# Side-chain swaps in a nanobody against KefF

The starting design was a 122-residue nanobody modelled against helices and loops of KefF, the glutathione-regulated potassium-efflux system ancillary protein from Pseudomonadota.

Target sequence: MHALIVVAHHQPRSLTHSVATQIAEGLTQAEPANTCEIADLYAQGFQPVFGAADFAVHHREALPPADVQAEHARIDRADALVLVFPVYWWSMPALLKGWIDRVFSNGWAFDYGSDQKHIKKLQRLRVHLVGLGGADAGAFQRHGYAAAMKAQIEHGIFDYSGATVQSSTLLLESESSDPQGHLQTAYKIGVRIFPVPGGSEPAREGTRAVELIAS

Starting nanobody: DVQLVESGGGLVQPGGSLRLSCAASGRTFDIDLMGWFRQAPGKEREFIGAIYLLRGSAYYALSEKGRFTISRDNSKNTLYLQMNSLRPEDTAVYYCAAYIVIVGRKENIEYWGQGTLVTVSS

A model of the two together, with the target as the first chain:
């Protein structure tokens, strides 16, 4: 099984990158035949700004640009997509959101045409979300931020395209003096990305995982 | 290298059907994406549709609205374009293209066929 781990943080030694590394380690320790690719969007210099070429793709007038085709190929090789990112303004950071805007395009992620029929195209893709936030769980609940993130990201992006969000974890209070709890949680997320053949069912993390995993 | 050779073009009446073929040879294992394009006289080259080879799903330009179907025979390394309900406006040179994706590059490696002429005339 192959996982694509997408990381969206400007510092390569960040806790975000350490979390991605622990997910990759957990994944391969669970089953040595598992492989992963870490896509560092900042190091890659991915251009997030939706432009005229992307607009032509949305209208089904052109092939995706070469950089978007490359991301399509990366995702198509993967059995699971793992997004690891700092929570900025209760959502994805701009670079990751721009990656979504350009990569999850009409014709590849879904078909939407002039007949207004919508066809989901990513039913084989399993998604895991790992957000890092400095705020506590109460901050995310008081104004419905966790529910808003679920509506926008899990439903609005992935369900719309037919991809299943298998787990969604917020690693909260991420600016504490001891990151070891978050790194252990990341390792366990990695162990559970793929089911072990003929083994016990892994612990469920998908349902309300945000509320179960707080720093 | 990859070589692409289109065939199956010709003269057809309005309302008729035609199947174009694109035979791929050489290093075909490395191809990520194949597509069909056309160019009518005095117009820019127009996207028709494409197929991601690993996934096996195709997507089409909106203008085709279900008249055209892309399929592939992996055993023959051949891409097909089935065209139905043909109209005089479909008269063009039809091109097959193949793309090898290079991660981290601005452009992919592109290969193009010579084109095959389709004429739709009463």
């Amino acid at each position: 099984m192959h996982a694509l781990i997408v990381v969206a943080h400007h510092q390569p030694r960040s806790l975000t990158h350490s979390v991605a590394t622990q997910i990759a380690e957990g994944l391969t320790q669970a089953e040595p035949a598992n492989t992963c690719e870490i896509a560092d969007l900042y190091a890659q210099g991915f251009q997030p700004v939706f432009g005229a070429a992307d607009f032509a793709v949305h209208h089904r007038e052109a092939l995706p640009p070469a950089d978007v085709q490359a991301e399509h190929a990366r995702i198509d090789r993967a059995d699971a997509l793992v997004l690891v990112f700092p929570v900025y303004w209760w959502s994805m950071p701009a670079l990751l959101k721009g990656w979504i805007d350009r990569v999850f395009s009409n014709g590849w992620a879904f078909d939407y045409g002039s007949d207004q029929k919508h066809i989901k195209k990513l039913q084989r893709l399993r998604v895991h979300l790992v957000g890092l936030g400095g705020a506590d769980a109460g901050a995310f609940q008081r104004h419905g931020y966790a529910a808003a993130m679920k509506a926008q990201i899990e439903h609005g992006i992935f369900d719309y395209s037919g991809a299943t969000v298998q787990s969604s974890t917020l690693l909260l209070e991420s600016e504490s003096s001891d990151p070891q709890g978050h790194l252990q949680t990341a390792y366990k997320i990695g162990v559970r990305i793929f089911p072990v053949p003929g083994g016990s069912e892994p612990a469920r993390e998908g349902t309300r995982a945000v509320e179960l995993i707080a720093s | 290298d990859v070589q692409l050779v289109e065939s199956g073009g010709g003269l057809v009446q309005p309302g008729g059907s035609l199947r174009l073929s694109c035979a791929a040879s050489g290093r075909t294992f490395d191809i990520d994406l194949m597509g069909w394009f056309r160019q009518a006289p005095g117009k820019e080259r127009e996207f028709i549709g494409a197929i991601y080879l690993l996934r096996g799903s195709a997507y089409y330009a909106l203008s085709e609205k279900g008249r055209f179907t892309i399929s592939r025979d992996n055993s023959k390394n051949t891409l097909y374009l089935q065209m139905n309900s043909l109209r005089p406006e479909d008269t063009a040179v039809y091109y097959c293209a193949a793309y090898i994706v290079i991660v981290g590059r601005k452009e992919n490696i592109e290969y193009w066929g010579q084109g095959t002429l389709v004429t739709v005339s009463s």

Numbering runs sequentially along each chain and follows no antibody scheme. The binder's Leu33, Phe47 and Tyr99 gathered around Leu63 in a target loop. In CDR2, Tyr52, Leu54 and Arg55 met the target's helical His72, Asp76 and Arg77, while CDR3 lay against target Ala66, Gln69 and Ala70.

All structures and effects on binding were computed, and none was tested experimentally.

## 1. p.Leu33Tyr

The p.Leu33Tyr mutant was predicted to lose affinity relative to the starting design. In CDR1, tyrosine kept leucine's contacts with target Leu63 and Gln69 and added Pro64. However, binder Tyr52 left target His72 for Asp76, and binder Leu54 lost target Arg77, suggesting that the larger ring displaced CDR2.

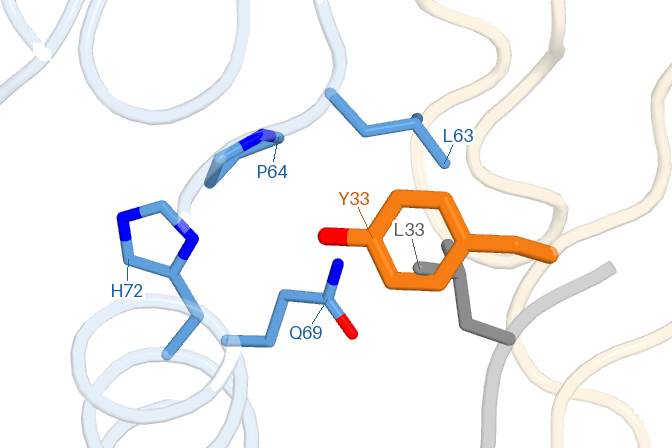
The p.Leu33Tyr swap, with the old side chain gray, the new one orange, and target Leu63, Pro64, Gln69 and His72 blue. In every panel, a dashed line is a polar contact in that particular model; the text follows the consensus of the predictions, so the two can differ.

## 2. p.Arg55Tyr + p.Tyr99Phe

The modelled interaction suffered with p.Arg55Tyr + p.Tyr99Phe. Binder Arg55 had formed a salt bridge with target Asp76 and a hydrogen bond to the backbone of target Trp108. Tyrosine made neither, resting against target Asp76 and Arg124. In CDR3, Phe99 still covered target Leu63. The lost bonds pointed toward position 55, although this mutant could not separate the swaps.

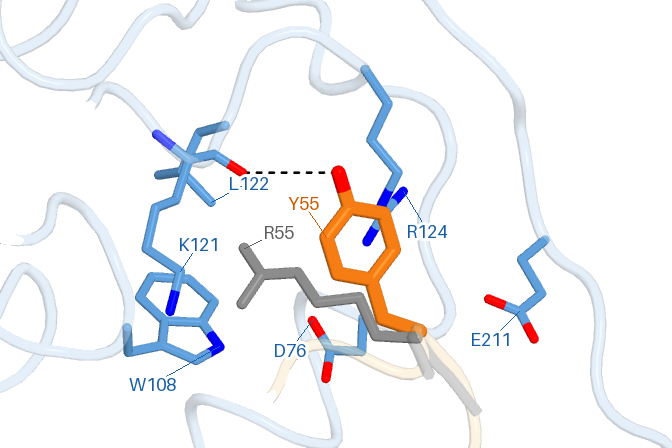
The p.Arg55Tyr swap with target Asp76, Trp108, Lys121 and Arg124.

## 3. p.Lys106Gly

Predicted affinity increased with p.Lys106Gly. The CDR3 lysine had only grazed target Ala66, whereas glycine formed a main-chain hydrogen bond with the backbone of target Asp67. Its small size and flexibility probably let the loop approach. Although binder Leu62 lost its backbone bond to target Arg60, this became the best design so far.

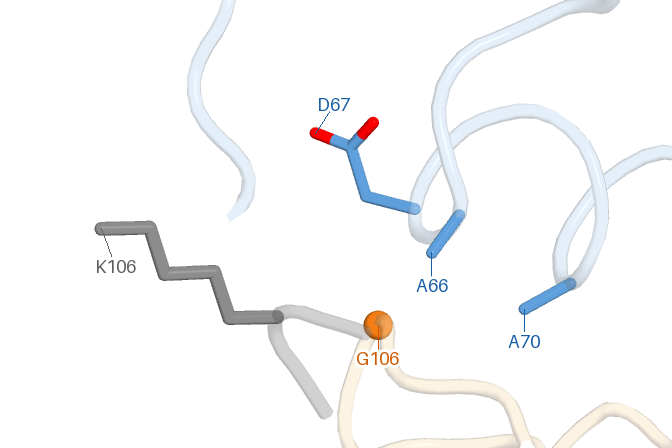
The p.Lys106Gly swap near target Ala66, Asp67 and Ala70, with the old binder laid onto the new pose.

## 4. p.Gly106Asp

When p.Gly106Asp was introduced into the best design so far, computed binding weakened. The backbone bond to target Asp67 disappeared, and aspartate merely brushed target Ala66, as lysine had. Side chains of either charge had now missed that bond, which suggested a problem of shape.

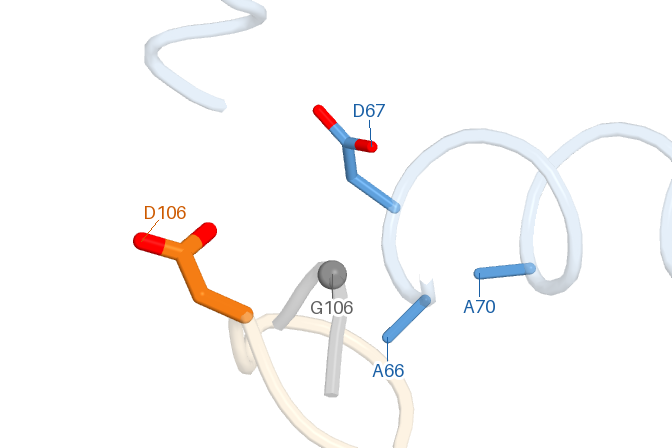
The p.Gly106Asp swap beside target Ala66, Asp67 and Ala70.

## 5. p.Gly106Val

The p.Gly106Val mutant was expected to lose a great deal of affinity. Valine also gave up the bond to target Asp67 for a glancing contact with Ala66. Its branched side chain restricts the backbone and may have excluded the shape glycine adopted. The return of the bond between binder Leu62 and target Arg60 did not compensate.

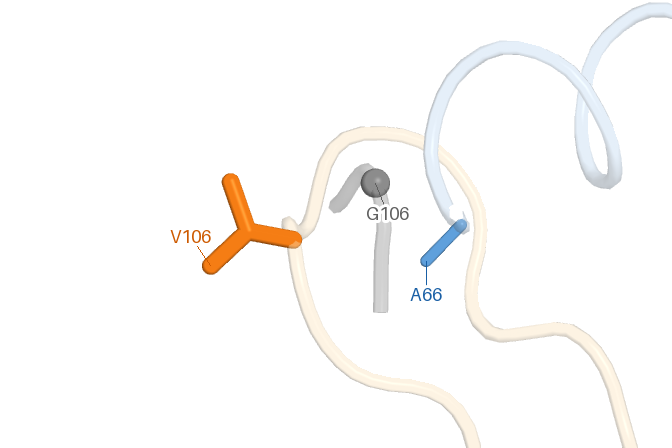
The p.Gly106Val swap near target Ala66, with the old binder superimposed on the new pose.

## 6. p.Ala50Glu

The predicted interaction suffered badly with p.Ala50Glu. In CDR2, Ala50 had sat against target Leu63. The mutant could not be placed reliably, so its contacts were unknown, but a long, charged side chain would plausibly fit poorly beside that leucine.

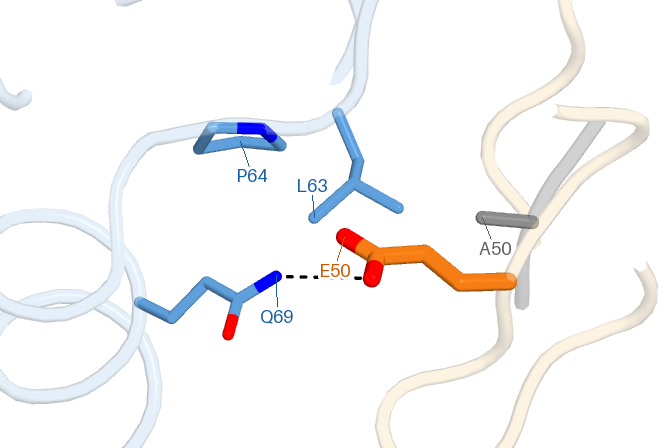
The p.Ala50Glu swap with target Leu63, Pro64 and Gln69.

## 7. p.Leu33Ile + p.Ala58Thr

Computed affinity increased with p.Leu33Ile + p.Ala58Thr, and both swaps were carried forward. Binder Ile33 kept target Gln69 but lost close contact with Leu63, while Thr58 in CDR2 preserved alanine's backbone hydrogen bond to target Lys121. Binder Arg55 traded its salt bridge and its bond to target Trp108 for a bond to the backbone of target Asp76 and contact with Arg124. These changes did not clearly explain the gain, and neither swap could be credited alone.

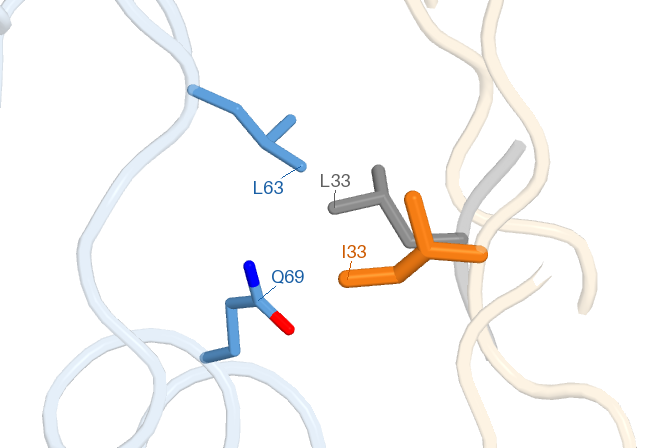
The p.Leu33Ile swap beside target Leu63 and Gln69.

## 8. p.Val101His

Introducing p.Val101His left predicted binding essentially unchanged. In CDR3, histidine lay against target Gln69 and Ala70, as valine had, and added a hydrogen bond to Gln69. Elsewhere, binder Arg55 gained a salt bridge with target Asp79, while binder Phe47 and Val103 lost target Glu61 and Arg74, respectively. Gains and losses may have cancelled, and Val101 stayed.

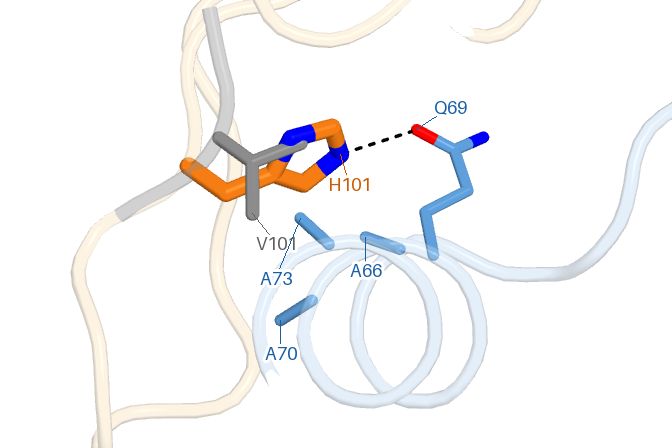
The p.Val101His swap with target Ala66, Gln69, Ala70 and Ala73.

## 9. p.Tyr52Lys + p.Leu54Val

The p.Tyr52Lys + p.Leu54Val mutant was predicted to lose much of its affinity. Binder Tyr52 had hydrogen-bonded to target His72 and nestled against it and Trp108, while binder Leu54 covered target Asp76 and Arg77. No dependable arrangement emerged for the mutant. Losing the aromatic ring, shortening the leucine, or both could have unseated CDR2.

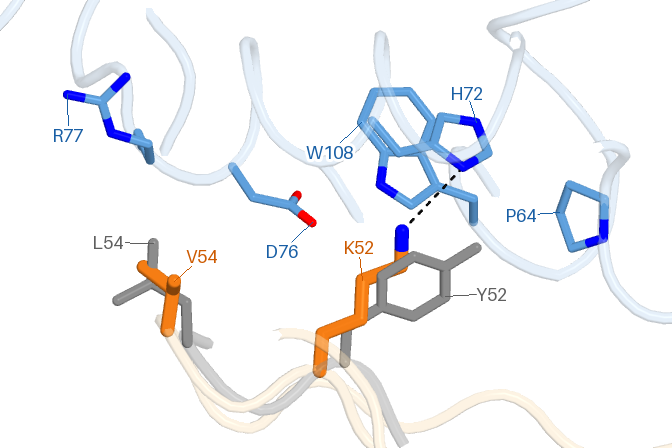
The p.Tyr52Lys + p.Leu54Val swaps with target Pro64, His72, Asp76, Arg77 and Trp108.

## 10. p.Tyr99Trp + p.Gly106Phe

The modelled interaction suffered severely with p.Tyr99Trp + p.Gly106Phe. Binder Trp99 retained the contact with target Leu63, but Phe106 lost the backbone bond to target Asp67 and only skimmed Ala66. This echoed the other replacements of Gly106, though the bulkier tryptophan may also have contributed.

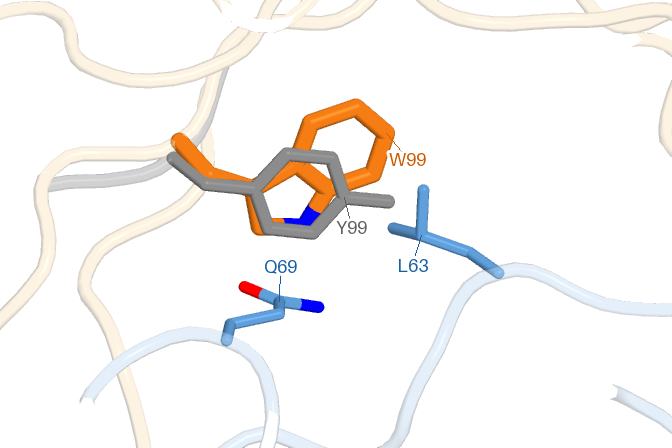
The p.Tyr99Trp swap beside target Leu63 and Gln69.

## 11. p.Ile33Val

Predicted affinity decreased with p.Ile33Val. Isoleucine had pressed against target Gln69, whereas valine, one carbon smaller, scarcely reached it or Leu63. Binder Asn108 also lost its hydrogen bond to target Gln69, and binder Tyr59 left target Leu63. Valine seemed to underfill the site.

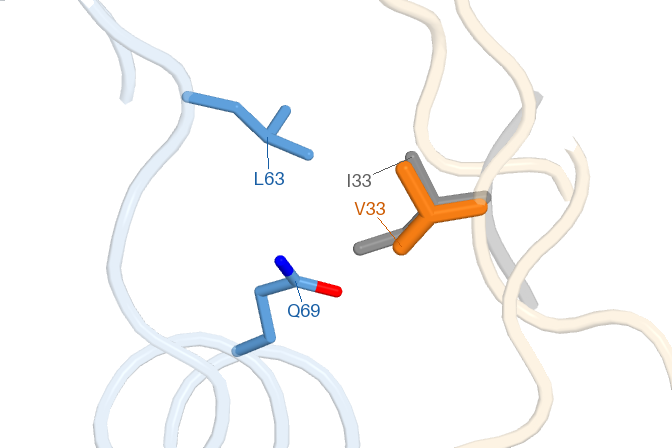
The p.Ile33Val swap with target Leu63 and Gln69.

## 12. p.Gly104Glu

When p.Gly104Glu was introduced, computed binding improved, giving a new best design so far. The CDR3 glycine had made only marginal contact with target Gln44 and Arg74, and glutamate just brushed Arg74. Direct contacts did not explain the gain, although longer-range attraction to the positive arginine was plausible.

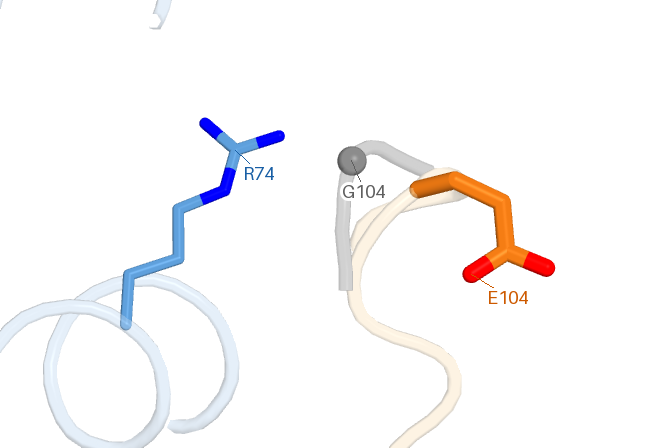
The p.Gly104Glu swap near target Arg74.

## 13. p.Ile33Pro

The p.Ile33Pro mutant was expected to lose affinity sharply. In the best design so far, binder Ile33 lay against both target Leu63 and Gln69, while proline hardly reached Gln69. As with tyrosine here, binder Tyr52 lost target His72 and binder Leu54 lost target Arg77. Proline's constrained backbone may have disturbed the support for CDR2.

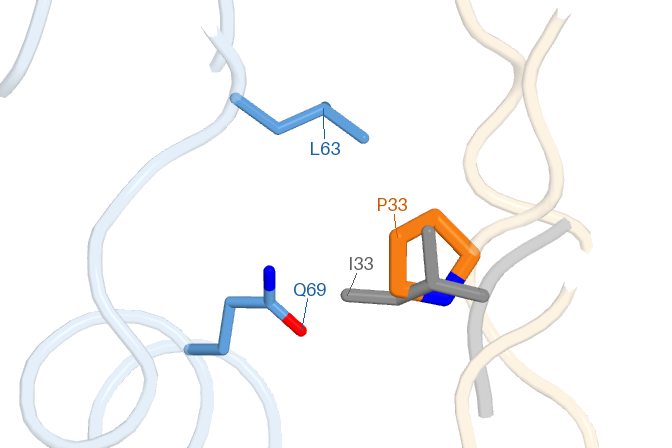
The p.Ile33Pro swap beside target Leu63 and Gln69.

## 14. p.Arg55Tyr

The predicted interaction suffered with p.Arg55Tyr alone. Tyrosine kept arginine's bond to the backbone of target Asp76 and its packing against Asp76 and Arg124, and it removed a like-charge pairing with Arg124. Local contacts therefore did not explain the loss. The cost may have arisen elsewhere, since binder Tyr59 left target Ala62 and Pro64, and binder Leu62 lost its bond to target Arg60.

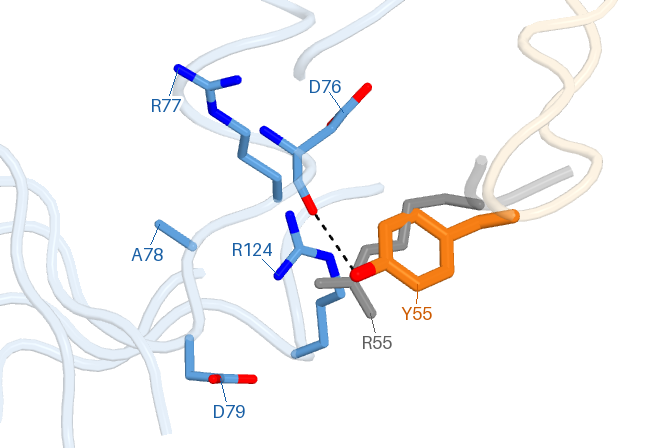
The p.Arg55Tyr swap with target Asp76, Arg77, Ala78, Asp79 and Arg124.

## 15. p.Ala50Gly + p.Arg55Gly

Modelled affinity decreased with p.Ala50Gly + p.Arg55Gly. Binder position 50 only grazed target Leu63 before and after, whereas Gly55 made no lasting contact to replace arginine's hold on target Asp76 and Arg124. Binder Tyr59 and Leu62 lost the same contacts as in the previous mutant. Removing arginine seemed the likelier cause, but neither swap was tested alone.

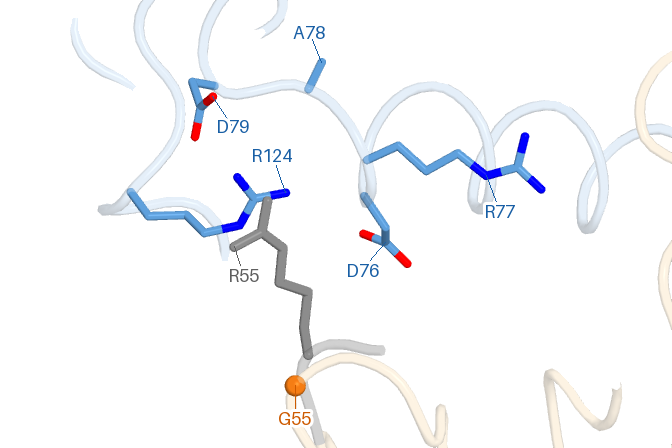
The p.Arg55Gly swap with target Asp76, Arg77, Ala78, Asp79 and Arg124.

## The best design and what KefF favored

The best design overall carried p.Leu33Ile + p.Ala58Thr + p.Gly104Glu + p.Lys106Gly. Its interface was modelled with confidence, and its predicted binding was far better than that of the start.

Final nanobody: DVQLVESGGGLVQPGGSLRLSCAASGRTFDIDIMGWFRQAPGKEREFIGAIYLLRGSTYYALSEKGRFTISRDNSKNTLYLQMNSLRPEDTAVYYCAAYIVIVERGENIEYWGQGTLVTVSS

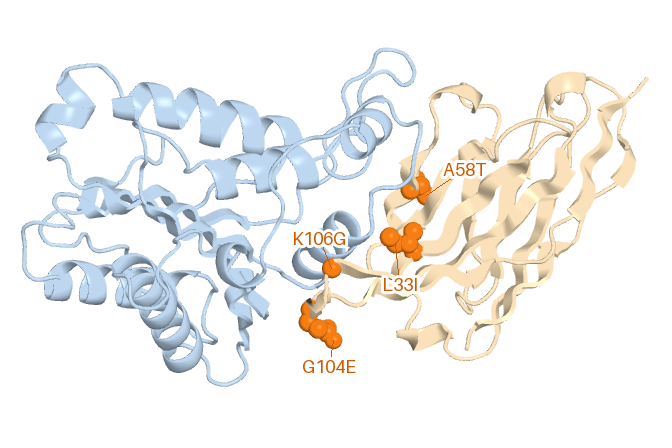
The whole final complex, with the target pale blue, the binder pale orange, and side chains that differ from the start as orange spheres.

The predictions favored snug hydrophobic packing around target Leu63, supplied by binder Ile33, Phe47, Tyr59 and Tyr99. Binder position 33 suited a medium-sized aliphatic side chain, and position 50 a small, uncharged one. In CDR2, the favored set was aromatic Tyr52 against target His72 and Trp108, Leu54 over target Asp76 and Arg77, and Arg55 beside Asp76, even without a salt bridge. Binder Thr58 held target Lys121 through a backbone bond.

In CDR3, the predictions favored glycine at 106 for its backbone bond to target Asp67, and glutamate at 104 near target Arg74. Position 101 accepted valine or histidine. They argued against side chains at binder position 106, glutamate at 50, tyrosine, valine or proline at 33, tyrosine at 55, and lysine at 52 combined with valine at 54.